Mutating an antibody Fv against a bacterial NIPSNAP domain-containing protein

The target is a bacterial NIPSNAP domain-containing protein: MRQYQLRNYYFSSSSAAADYLLRWRLHVDSLKIFNVETHGFFSASKEPNRVVALVSYPSGANPDDVIGAYMKSEEFKADMSGFDMLQMERVETLLLTPDTNSPLY

The starting antibody Fv is: VH: EVQLVQSGPEVKKPGASIKVSCRASGYTLSQYRMTWVRQAPGQGLEWMGWILKALYMENSAQKFQGRVTMTTDTSTSTAYMEVRSLRSDDTAVYYCARFDRTRGRGIEEEYWGQGTLVTVSS VL: DIVMTQSPLSLPVTLGQPASISCRSSRGLLDDDGNISLNWFQQRPGQSPRRLIHNASNRDSGVPDRFSGSGSRTDFTLKISRVEAEDVGVYYCMQDLKHIYTFGQGTKVEIK

Predicted structure:
């Protein structure tokens, strides 16, 4: 059973958040190389500085180690080309265990 | 509740190094920027740098670049700040702090450690 | 680097009277969303600093309403409408534009 994670990204400006949201189109593919599946990426209604993503990891994986390896990768660096990383304020994450009746499991 | 608890006071000789610890409770340390500030006796506040572990980011004031290392240990929820090649003018109270900026949400949070006195004398 | 200059550096005050502290930055502190990256901190004797004001004029939670911040672009003011004994300490302005932090020199407030 895969491990799900809700990821909340907060930015200094609404333009940085909008830019990062567009880059999630690239992250969908680059994350697959690391066995991370993207189930959705969203702007947050009435919070223009926030981007939300729902991802999942293989059942035996350590999510922090997988994301750490991804963020050091050439694939991530290419996705983020020209992005000012200082615009990222913080990341809040929540690990999720899908219910057996959930459409995602 | 969020708390930041720092290591106790230390006395060091010039040329030594010091590693100050800051144990965080009430939140996930790696997800927030941890900032280090110092204050020499009778002097003002001076920013040293910050680390944001979850995004593999850090920055430090130009004055400290090459001399200061900031790290985190997620398993113990503890941040560390090390100053190498200590001089007498590094005598100060060293603070860890968390300054949250959530301007899109209208909420900002701030937490400080109690400070760690480091005395550098020969 | 951004320079933050406070005035005065020492401010003897009378209980119950107003007090005013000035802070000037070497450049504008407006961010891309129109927020002002200017903060005010209070440090009471023997204590860690405490933020009073963020975004130039917004009081932090639990800060008495006798404290107010104002200003724009490069010129900022912290006011205490009626000074109380507990207001003794050092006050710092701080800019946090792009997460590069700069404190002013501090203003020592004392009861005369």
């Amino acid at each position: 059973m895969r491990q799900y994670q809700l990821r909340n990204y907060y930015f200094s400006s609404s333009s940085a958040a909008a830019d990062y949201l567009l880059r999630w189109r690239l992250h969908v593919d680059s994350l697959k190389i690391f066995n991370v599946e993207t189930h959705g990426f969203f702007s947050a209604s009435k919070e223009p500085n926030r981007v939300v993503a729902l991802v999942s990891y293989p059942s035996g994986a350590n999510p922090d180690d997988v994301i750490g390896a991804y963020m050091k990768s050439e694939e991530f660096k290419a996705d983020m080309s020209g992005f000012d990383m200082l615009q990222m304020e913080r990341v809040e994450t929540l690990l999720l265990t899908p219910d057996t009746n959930s459409p995602l499991y | 509740e969020v708390q930041l608890v720092q290591s106790g006071p230390e006395v060091k000789k010039p040329g030594a190094s010091i590693k100050v610890s800051c144990r965080a409770s009430g939140y996930t340390l790696s997800q927030y920027r941890m900032t280090w500030v110092r204050q020499a006796p009778g002097q003002g506040l001076e920013w040293m740098g910050w680390i944001l572990k979850a995004l593999y980011m850090e920055n430090s004031a130009q004055k400290f670049q090459g001399r200061v290392t900031m790290t985190t240990d997620t398993s113990t929820s503890t941040a560390y700040m090390e100053v190498r090649s200590l001089r007498s003018d590094d005598t100060a109270v060293y603070y860890c702090a968390r300054f949250d900026r959530t301007r899109g949400r209208g909420i900002e949070e701030e937490y400080w450690g109690q400070g760690t006195l480091v005395t550098v004398s020969s | 680097d951004i320079v933050m200059t406070q005035s005065p550096l020492s401010l003897p005050v009378t209980l119950g009277q107003p007090a005013s502290i000035s802070c000037r930055s070497s450049r504008g502190l407006l961010d891309d969303d129109g927020n002002i990256s200017l903060n005010w901190f209070q440090q009471r004797p023997g204590q860690s600093p405490r933020r009073l004001i963020h975004n130039a004029s917004n009081r932090d939670s639990g800060v008495p309403d006798r404290f107010s911040g104002s200003g724009s672009r490069t010129d900022f003011t912290l006011k205490i409408s009626r000074v109380e004994a507990e207001d003794v300490g050092v006050y710092y302005c701080m800019q946090d534009l792009k997460h590069i932090y700069t404190f002013g020199q501090g203003t020592k407030v004392e009861i005369k």

All structures and outcomes described here come from computation, and none from experiment.

The first step is H:Q31V/H:R33L/H:R105L, and the calculation strongly disfavors it. (H: and L: mark the heavy and light chains, each numbered sequentially; unprefixed residues are the target's.) Initially, H:Gln31 rests on Val91 and hydrogen-bonds to Thr93, while H:Arg33 forms a salt bridge with Glu89 and bonds to the backbone of Met88 and Glu89. H:Arg105 lies against Glu47, near the like-charged Arg50. The mutant cannot be placed reliably on the target, plausibly because aliphatic side chains cannot replace those polar bonds. The starting design remains the template, the best design so far.

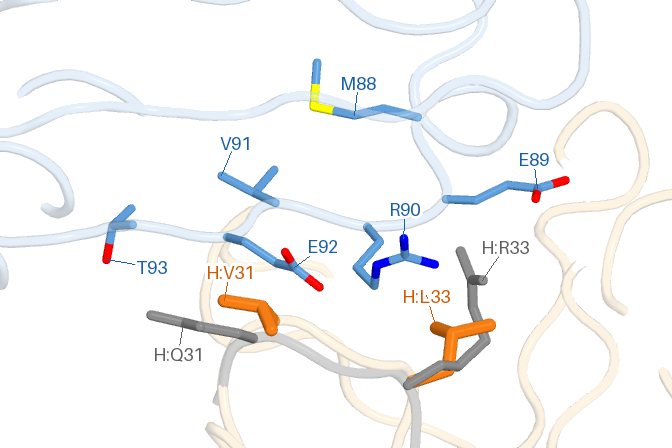
H:Q31V/H:R33L beside Met88 through Thr93, with old side chains gray, new ones orange and target residues blue. Only one of the repeated predictions is pictured each time, with dashes for its possible hydrogen bonds; only those that persist from model to model count as bonds in the text.

H:R103V/L:D33N is predicted to boost binding. L:Asp33, in CDR-L1, hydrogen-bonds to Ser14 and Asn49; asparagine bonds instead to Ser12, Ser13 and Gln87. An amide both donates and accepts hydrogen bonds, which may suit this serine-rich loop. In CDR-H3, H:Arg103 has no stable partner, whereas valine grazes Phe11, Ser12 and Asn49. Although H:Arg33 loses its bonds to the target backbone, both mutations enter the template.

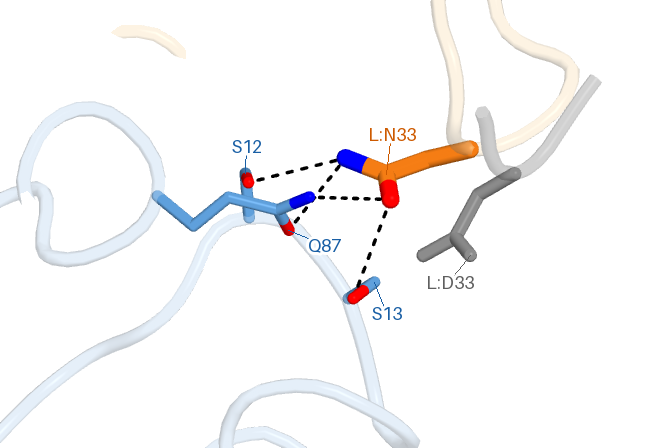
L:D33N with target Ser12, Ser13 and Gln87, the old binder superimposed on the new pose.

For H:Y32D/H:R33Y, the predicted effect is strongly negative. In the template, H:Tyr32 lies against Arg90 and Glu92 and hydrogen-bonds to the latter, while H:Arg33 pairs with Glu89. No dependable binding arrangement emerges for the mutant. Shifting CDR-H1 toward negative charge probably suits these target glutamates poorly, and the pair is dropped.

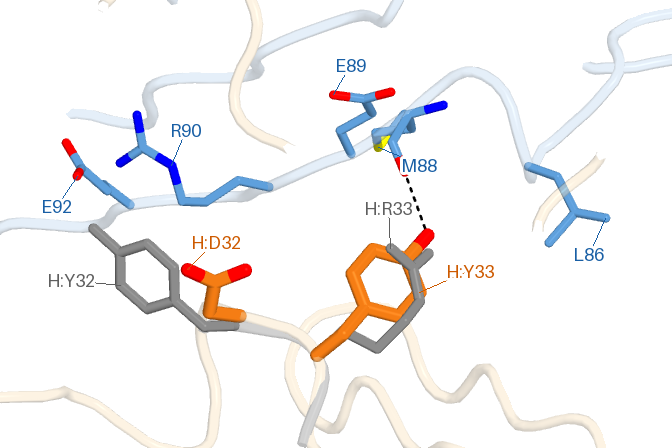
H:Y32D/H:R33Y near target Glu89, Arg90 and Glu92.

At the same positions, H:Y32F/H:R33I is predicted to diminish binding sharply. Phenylalanine keeps the ring but lacks the hydroxyl, and isoleucine cannot form a salt bridge with Glu89. The mutant's placement is again uncertain. No acid is introduced this time, so removing the original side chains' polar groups may be damaging enough, though their roles cannot be separated.

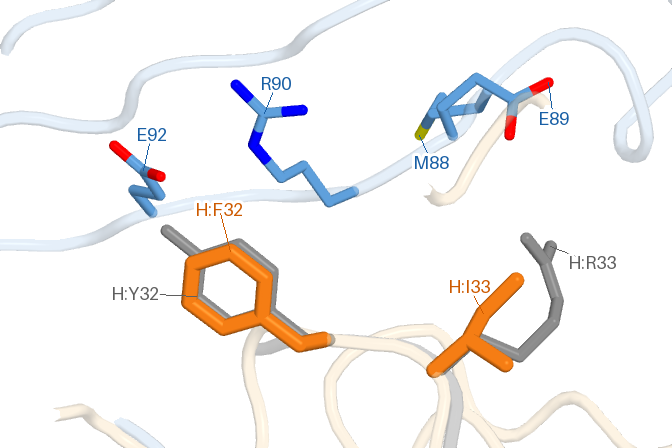
H:Y32F/H:R33I superimposed on the earlier pose, with target Glu89, Arg90 and Glu92.

With H:Y56M/L:K98P, the modelled interface deteriorates. Methionine keeps the contacts of H:Tyr56 with the helical residues Gly68 and Lys72 and adds Met71, while L:Pro98, like the lysine before it, only skims the target. Elsewhere, L:Asn33 trades its bonds to Ser12, Ser13 and Gln87 for a bond to the Ser12 backbone. That rearrangement may contribute, but the contacts give no clear cause. The template is unchanged.

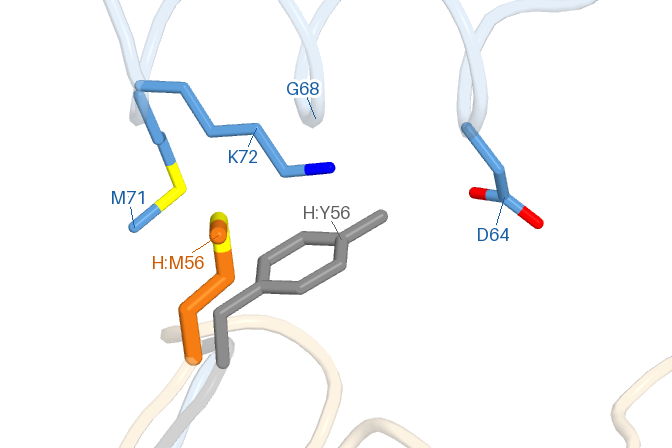
H:Y56M among target Asp64, Gly68, Met71 and Lys72.

The step H:A54L/H:R101M is disfavored by the calculation. Leucine turns the glancing contact of H:Ala54 with Val91 into real packing, while methionine gives up the faint contact of H:Arg101 with Glu89. H:Thr102 and L:His99 also come to rest on Glu89. Losing a positive charge near that glutamate may outweigh the added packing, and neither mutation is kept.

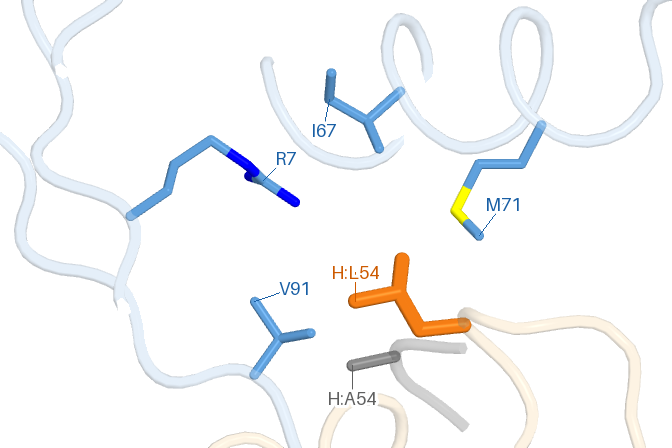
H:A54L with target Arg7, Ile67, Met71 and Val91.

H:L55Y/L:N35T has a large negative predicted effect. H:Leu55, in CDR-H2, sits on a hydrophobic patch formed by Met71, Met88 and Val91, whereas L:Asn35 merely brushes Ser12. The mutant yields no trustworthy complex and is discarded. A bulky, hydroxyl-bearing ring may fit the patch badly, although the light-chain mutation could share responsibility.

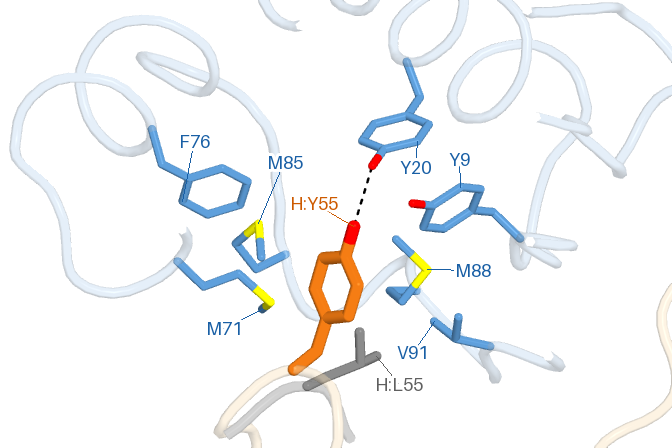
H:L55Y amid target residues including Met71, Met88 and Val91.

With H:Q31E/H:Y56L, the modelled interface improves. Glutamate preserves the packing of H:Gln31 on Val91 and Glu92 and its hydrogen bond to Thr93, and adds a bond to the Thr93 backbone. A carboxylate is a good acceptor for both a hydroxyl and a backbone NH, which may explain the gain. H:Leu56 stays on Lys72 but loses the tyrosine's contact with Gly68. The mutations join the template together, their individual shares unknown.

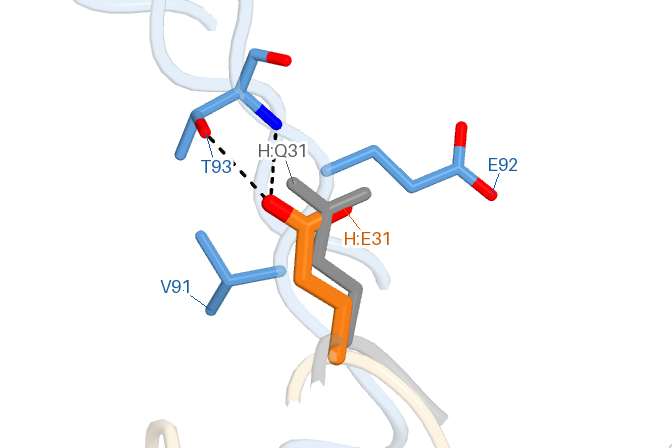
H:Q31E alongside target Val91, Glu92 and Thr93.

H:R105P/L:D32E leaves predicted binding about the same. Proline gives up the contact of H:Arg105 with Glu47. The longer L:Glu32 reaches Gln87 with a hydrogen bond but, like the aspartate, remains close to the negatively charged Asp84. These changes may be minor or may cancel, and the template stands.

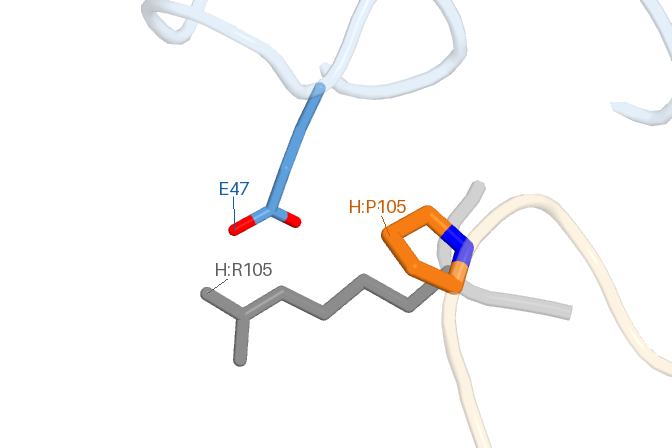
H:R105P next to target Glu47.

The predicted effect of H:R101K/L:N33G/L:H99Y is roughly neutral. In the current template H:Arg101 forms a salt bridge with Glu89; lysine bonds to that residue through its own backbone instead. Glycine removes the hydrogen bonds of L:Asn33, and tyrosine keeps the packing of L:His99 on Leu86 without its bond to Glu89. Even the H:Arg33 salt bridge disappears. The contacts do not explain why these losses are tolerated, and the mutations are not adopted.

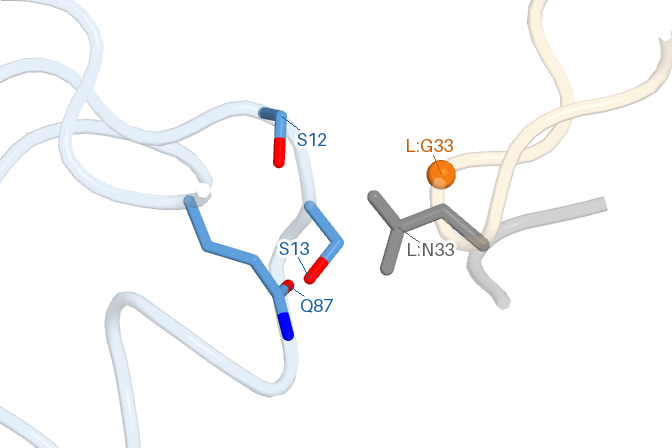
L:N33G with target Ser12, Ser13 and Gln87.

Under H:Y32V/H:L55V/H:L56V, the modelled interface deteriorates severely. H:Val32 still touches Arg90 but loses Glu92, and H:Val55 keeps Met71 and Met88 but loses Val91. H:Val56 stays on Lys72, while the neighboring H:Met57 leaves Leu86. Short, branched valine seems to lack the reach needed here, and new bonds from H:Glu31 and H:Arg33 to the target backbone do not compensate.

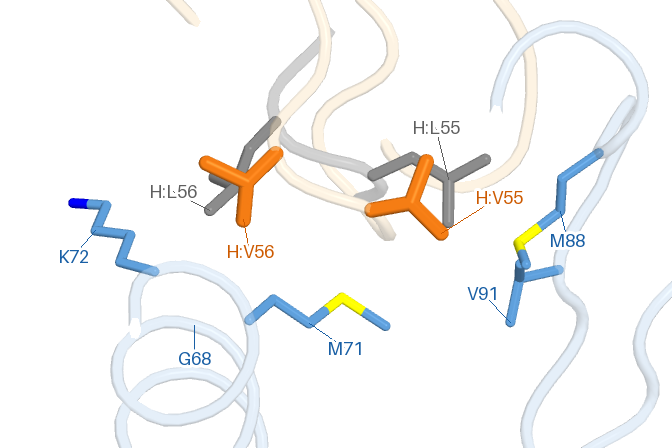
H:L55V/H:L56V facing target Met71, Lys72, Met88 and Val91.

The calculation heavily disfavors H:L52H/L:N33W. Tryptophan lies against Ser13, Asp84 and Gln87 but makes none of the hydrogen bonds of L:Asn33. H:His52, like the leucine it replaces, makes only marginal contact around Glu89, while H:Leu55 comes away from Met71 and Val91. Since the variant carrying L:Gly33 tolerates the loss of the same hydrogen bonds, added bulk or disturbed CDR-H2 packing is the likelier cause.

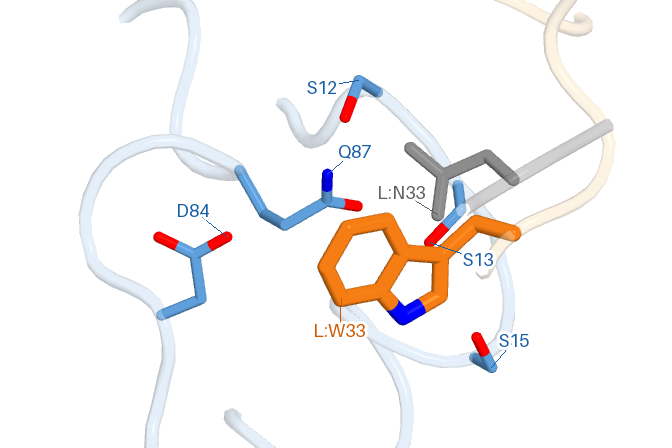
L:N33W near target Ser12, Ser13, Asp84 and Gln87.

H:E31I/H:L52K/H:G104N is predicted to diminish binding greatly. Isoleucine cannot reproduce the bonds from H:Glu31 to Thr93 and only grazes the strand. H:Lys52 gains packing on Glu89 and a bond to its backbone, but H:Arg33 loses its salt bridge there, perhaps through competition between the positive side chains. H:Asn104 lacks the glycine's slight contact with Asn49. H:Tyr32 also stops packing against Glu92, and H:Leu55 against Val91. The template is retained.

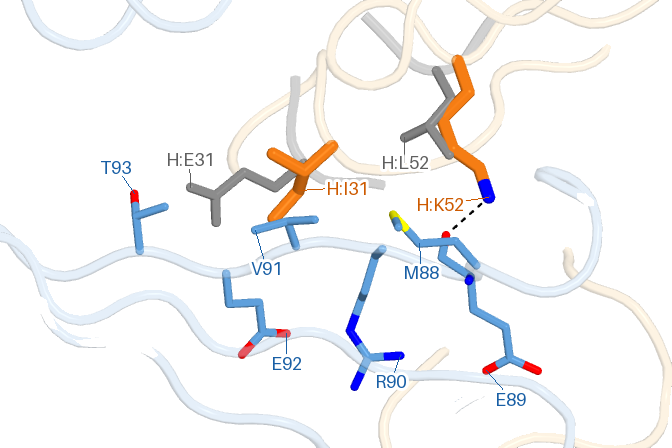
H:E31I/H:L52K along target Met88 through Thr93.

The step H:V103R/L:N33D restores the starting residues at these positions, and its predicted effect is negative. Arginine finds no lasting partner where H:Val103 brushes Ser12. Aspartate bonds to Ser14 in place of the asparagine's partners Ser12, Ser13 and Gln87. Despite extra bonds from CDR-H1 to the target backbone, the result supports the valine and asparagine pair, which stays in the template.

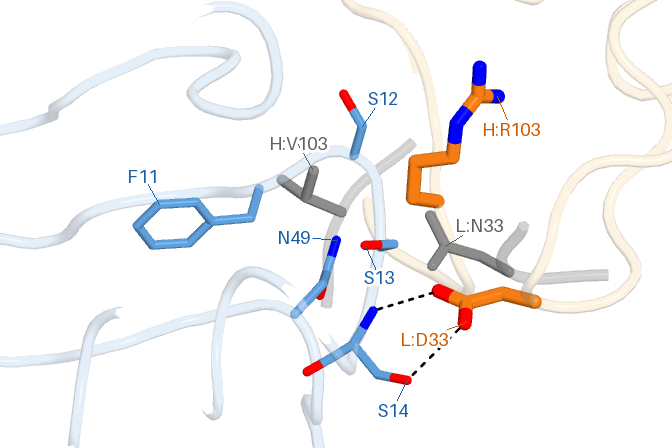
H:V103R/L:N33D with target Phe11 through Ser14 and Asn49, the old binder superimposed on the new pose.

H:R101K/H:T102Q/H:R105P is favored by the calculation and gives a new template. Lysine exchanges the salt bridge of H:Arg101 for packing on Glu89 and a bond from its own backbone to Arg90. Neither H:Thr102 nor its replacement holds a steady contact, and H:Pro105 keeps the arginine's contact with Glu47. The unmutated H:Val103 now settles against Phe11. H:R101K and H:R105P each appear earlier in neutral steps, so the gain may come from how the combination shapes CDR-H3.

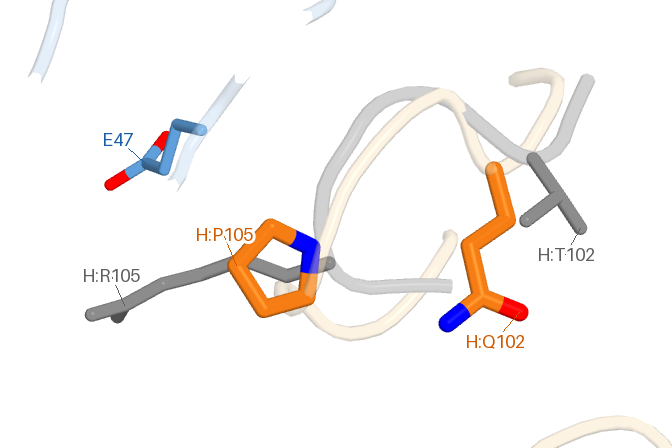
H:T102Q/H:R105P with target Glu47.

For H:E31T/H:V103H/H:P105H, the predicted effect is strongly negative. Threonine, shorter than H:Glu31, retains only Val91 and makes no bond to Thr93. H:Val103 rests on Tyr10, Phe11 and Glu89, whereas the more polar histidine scarcely reaches Asn49. H:His105 contacts both Glu47 and Asn49, but H:Lys101 loses its packing on Glu89 and L:Asn33 its bond to Ser12. The damage probably spans several loops, and the mutations are dropped.

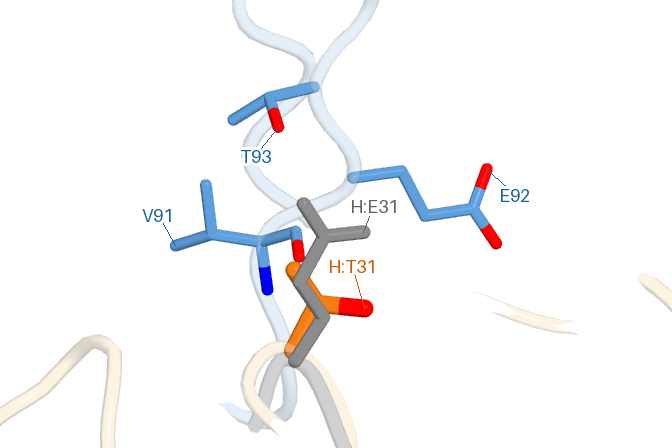
H:E31T beside target Val91, Glu92 and Thr93.

The best design overall carries H:Q31E/H:Y56L/H:R101K/H:T102Q/H:R103V/H:R105P/L:D33N, and the calculation favors it over the start by a wide margin, with a confidently modelled interface.

Its sequence is: VH: EVQLVQSGPEVKKPGASIKVSCRASGYTLSEYRMTWVRQAPGQGLEWMGWILKALLMENSAQKFQGRVTMTTDTSTSTAYMEVRSLRSDDTAVYYCARFDKQVGPGIEEEYWGQGTLVTVSS VL: DIVMTQSPLSLPVTLGQPASISCRSSRGLLDDNGNISLNWFQQRPGQSPRRLIHNASNRDSGVPDRFSGSGSRTDFTLKISRVEAEDVGVYYCMQDLKHIYTFGQGTKVEIK

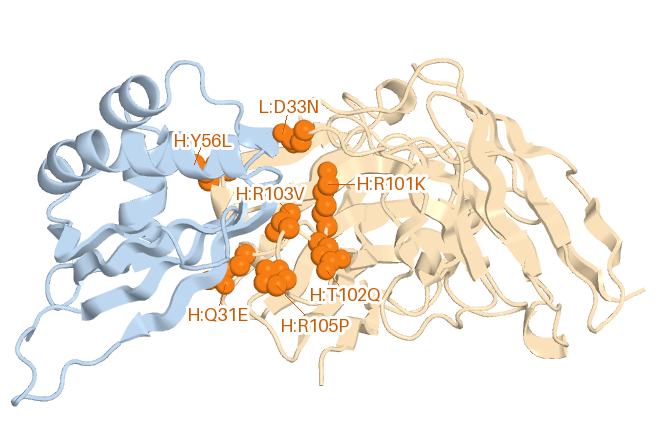
The whole final complex, with the target pale blue, the binder pale orange and side chains that differ from the start as orange spheres.

The predictions favor a binder that meets the target strand from Glu89 to Thr93 with well-matched polar groups: an acceptor, H:Glu31, for Thr93; a hydroxyl-bearing ring, H:Tyr32, for Arg90 and Glu92; and H:Arg33, H:Lys101 and L:His99 around Glu89. Beside the strand they favor hydrophobic packing, with H:Leu55 on Met71, Met88 and Val91, H:Leu56 on Met71 and Lys72, and H:Trp50 and H:Met57 on Leu86. Around Tyr10 to Ser13, the preferred pairing is the small nonpolar H:Val103 with the neutral amide of L:Asn33, while H:Pro105 rests on Glu47.

Because every step combines mutations, advice on single positions remains an inference. With that limit, the predictions argue against uncharged replacements for H:Arg33 or H:Lys101, beta-branched ones for H:Glu31, and any of the tested substitutes for H:Tyr32. They also argue against a shorter or an aromatic side chain in place of H:Leu55, and against a bulky ring in place of L:Asn33.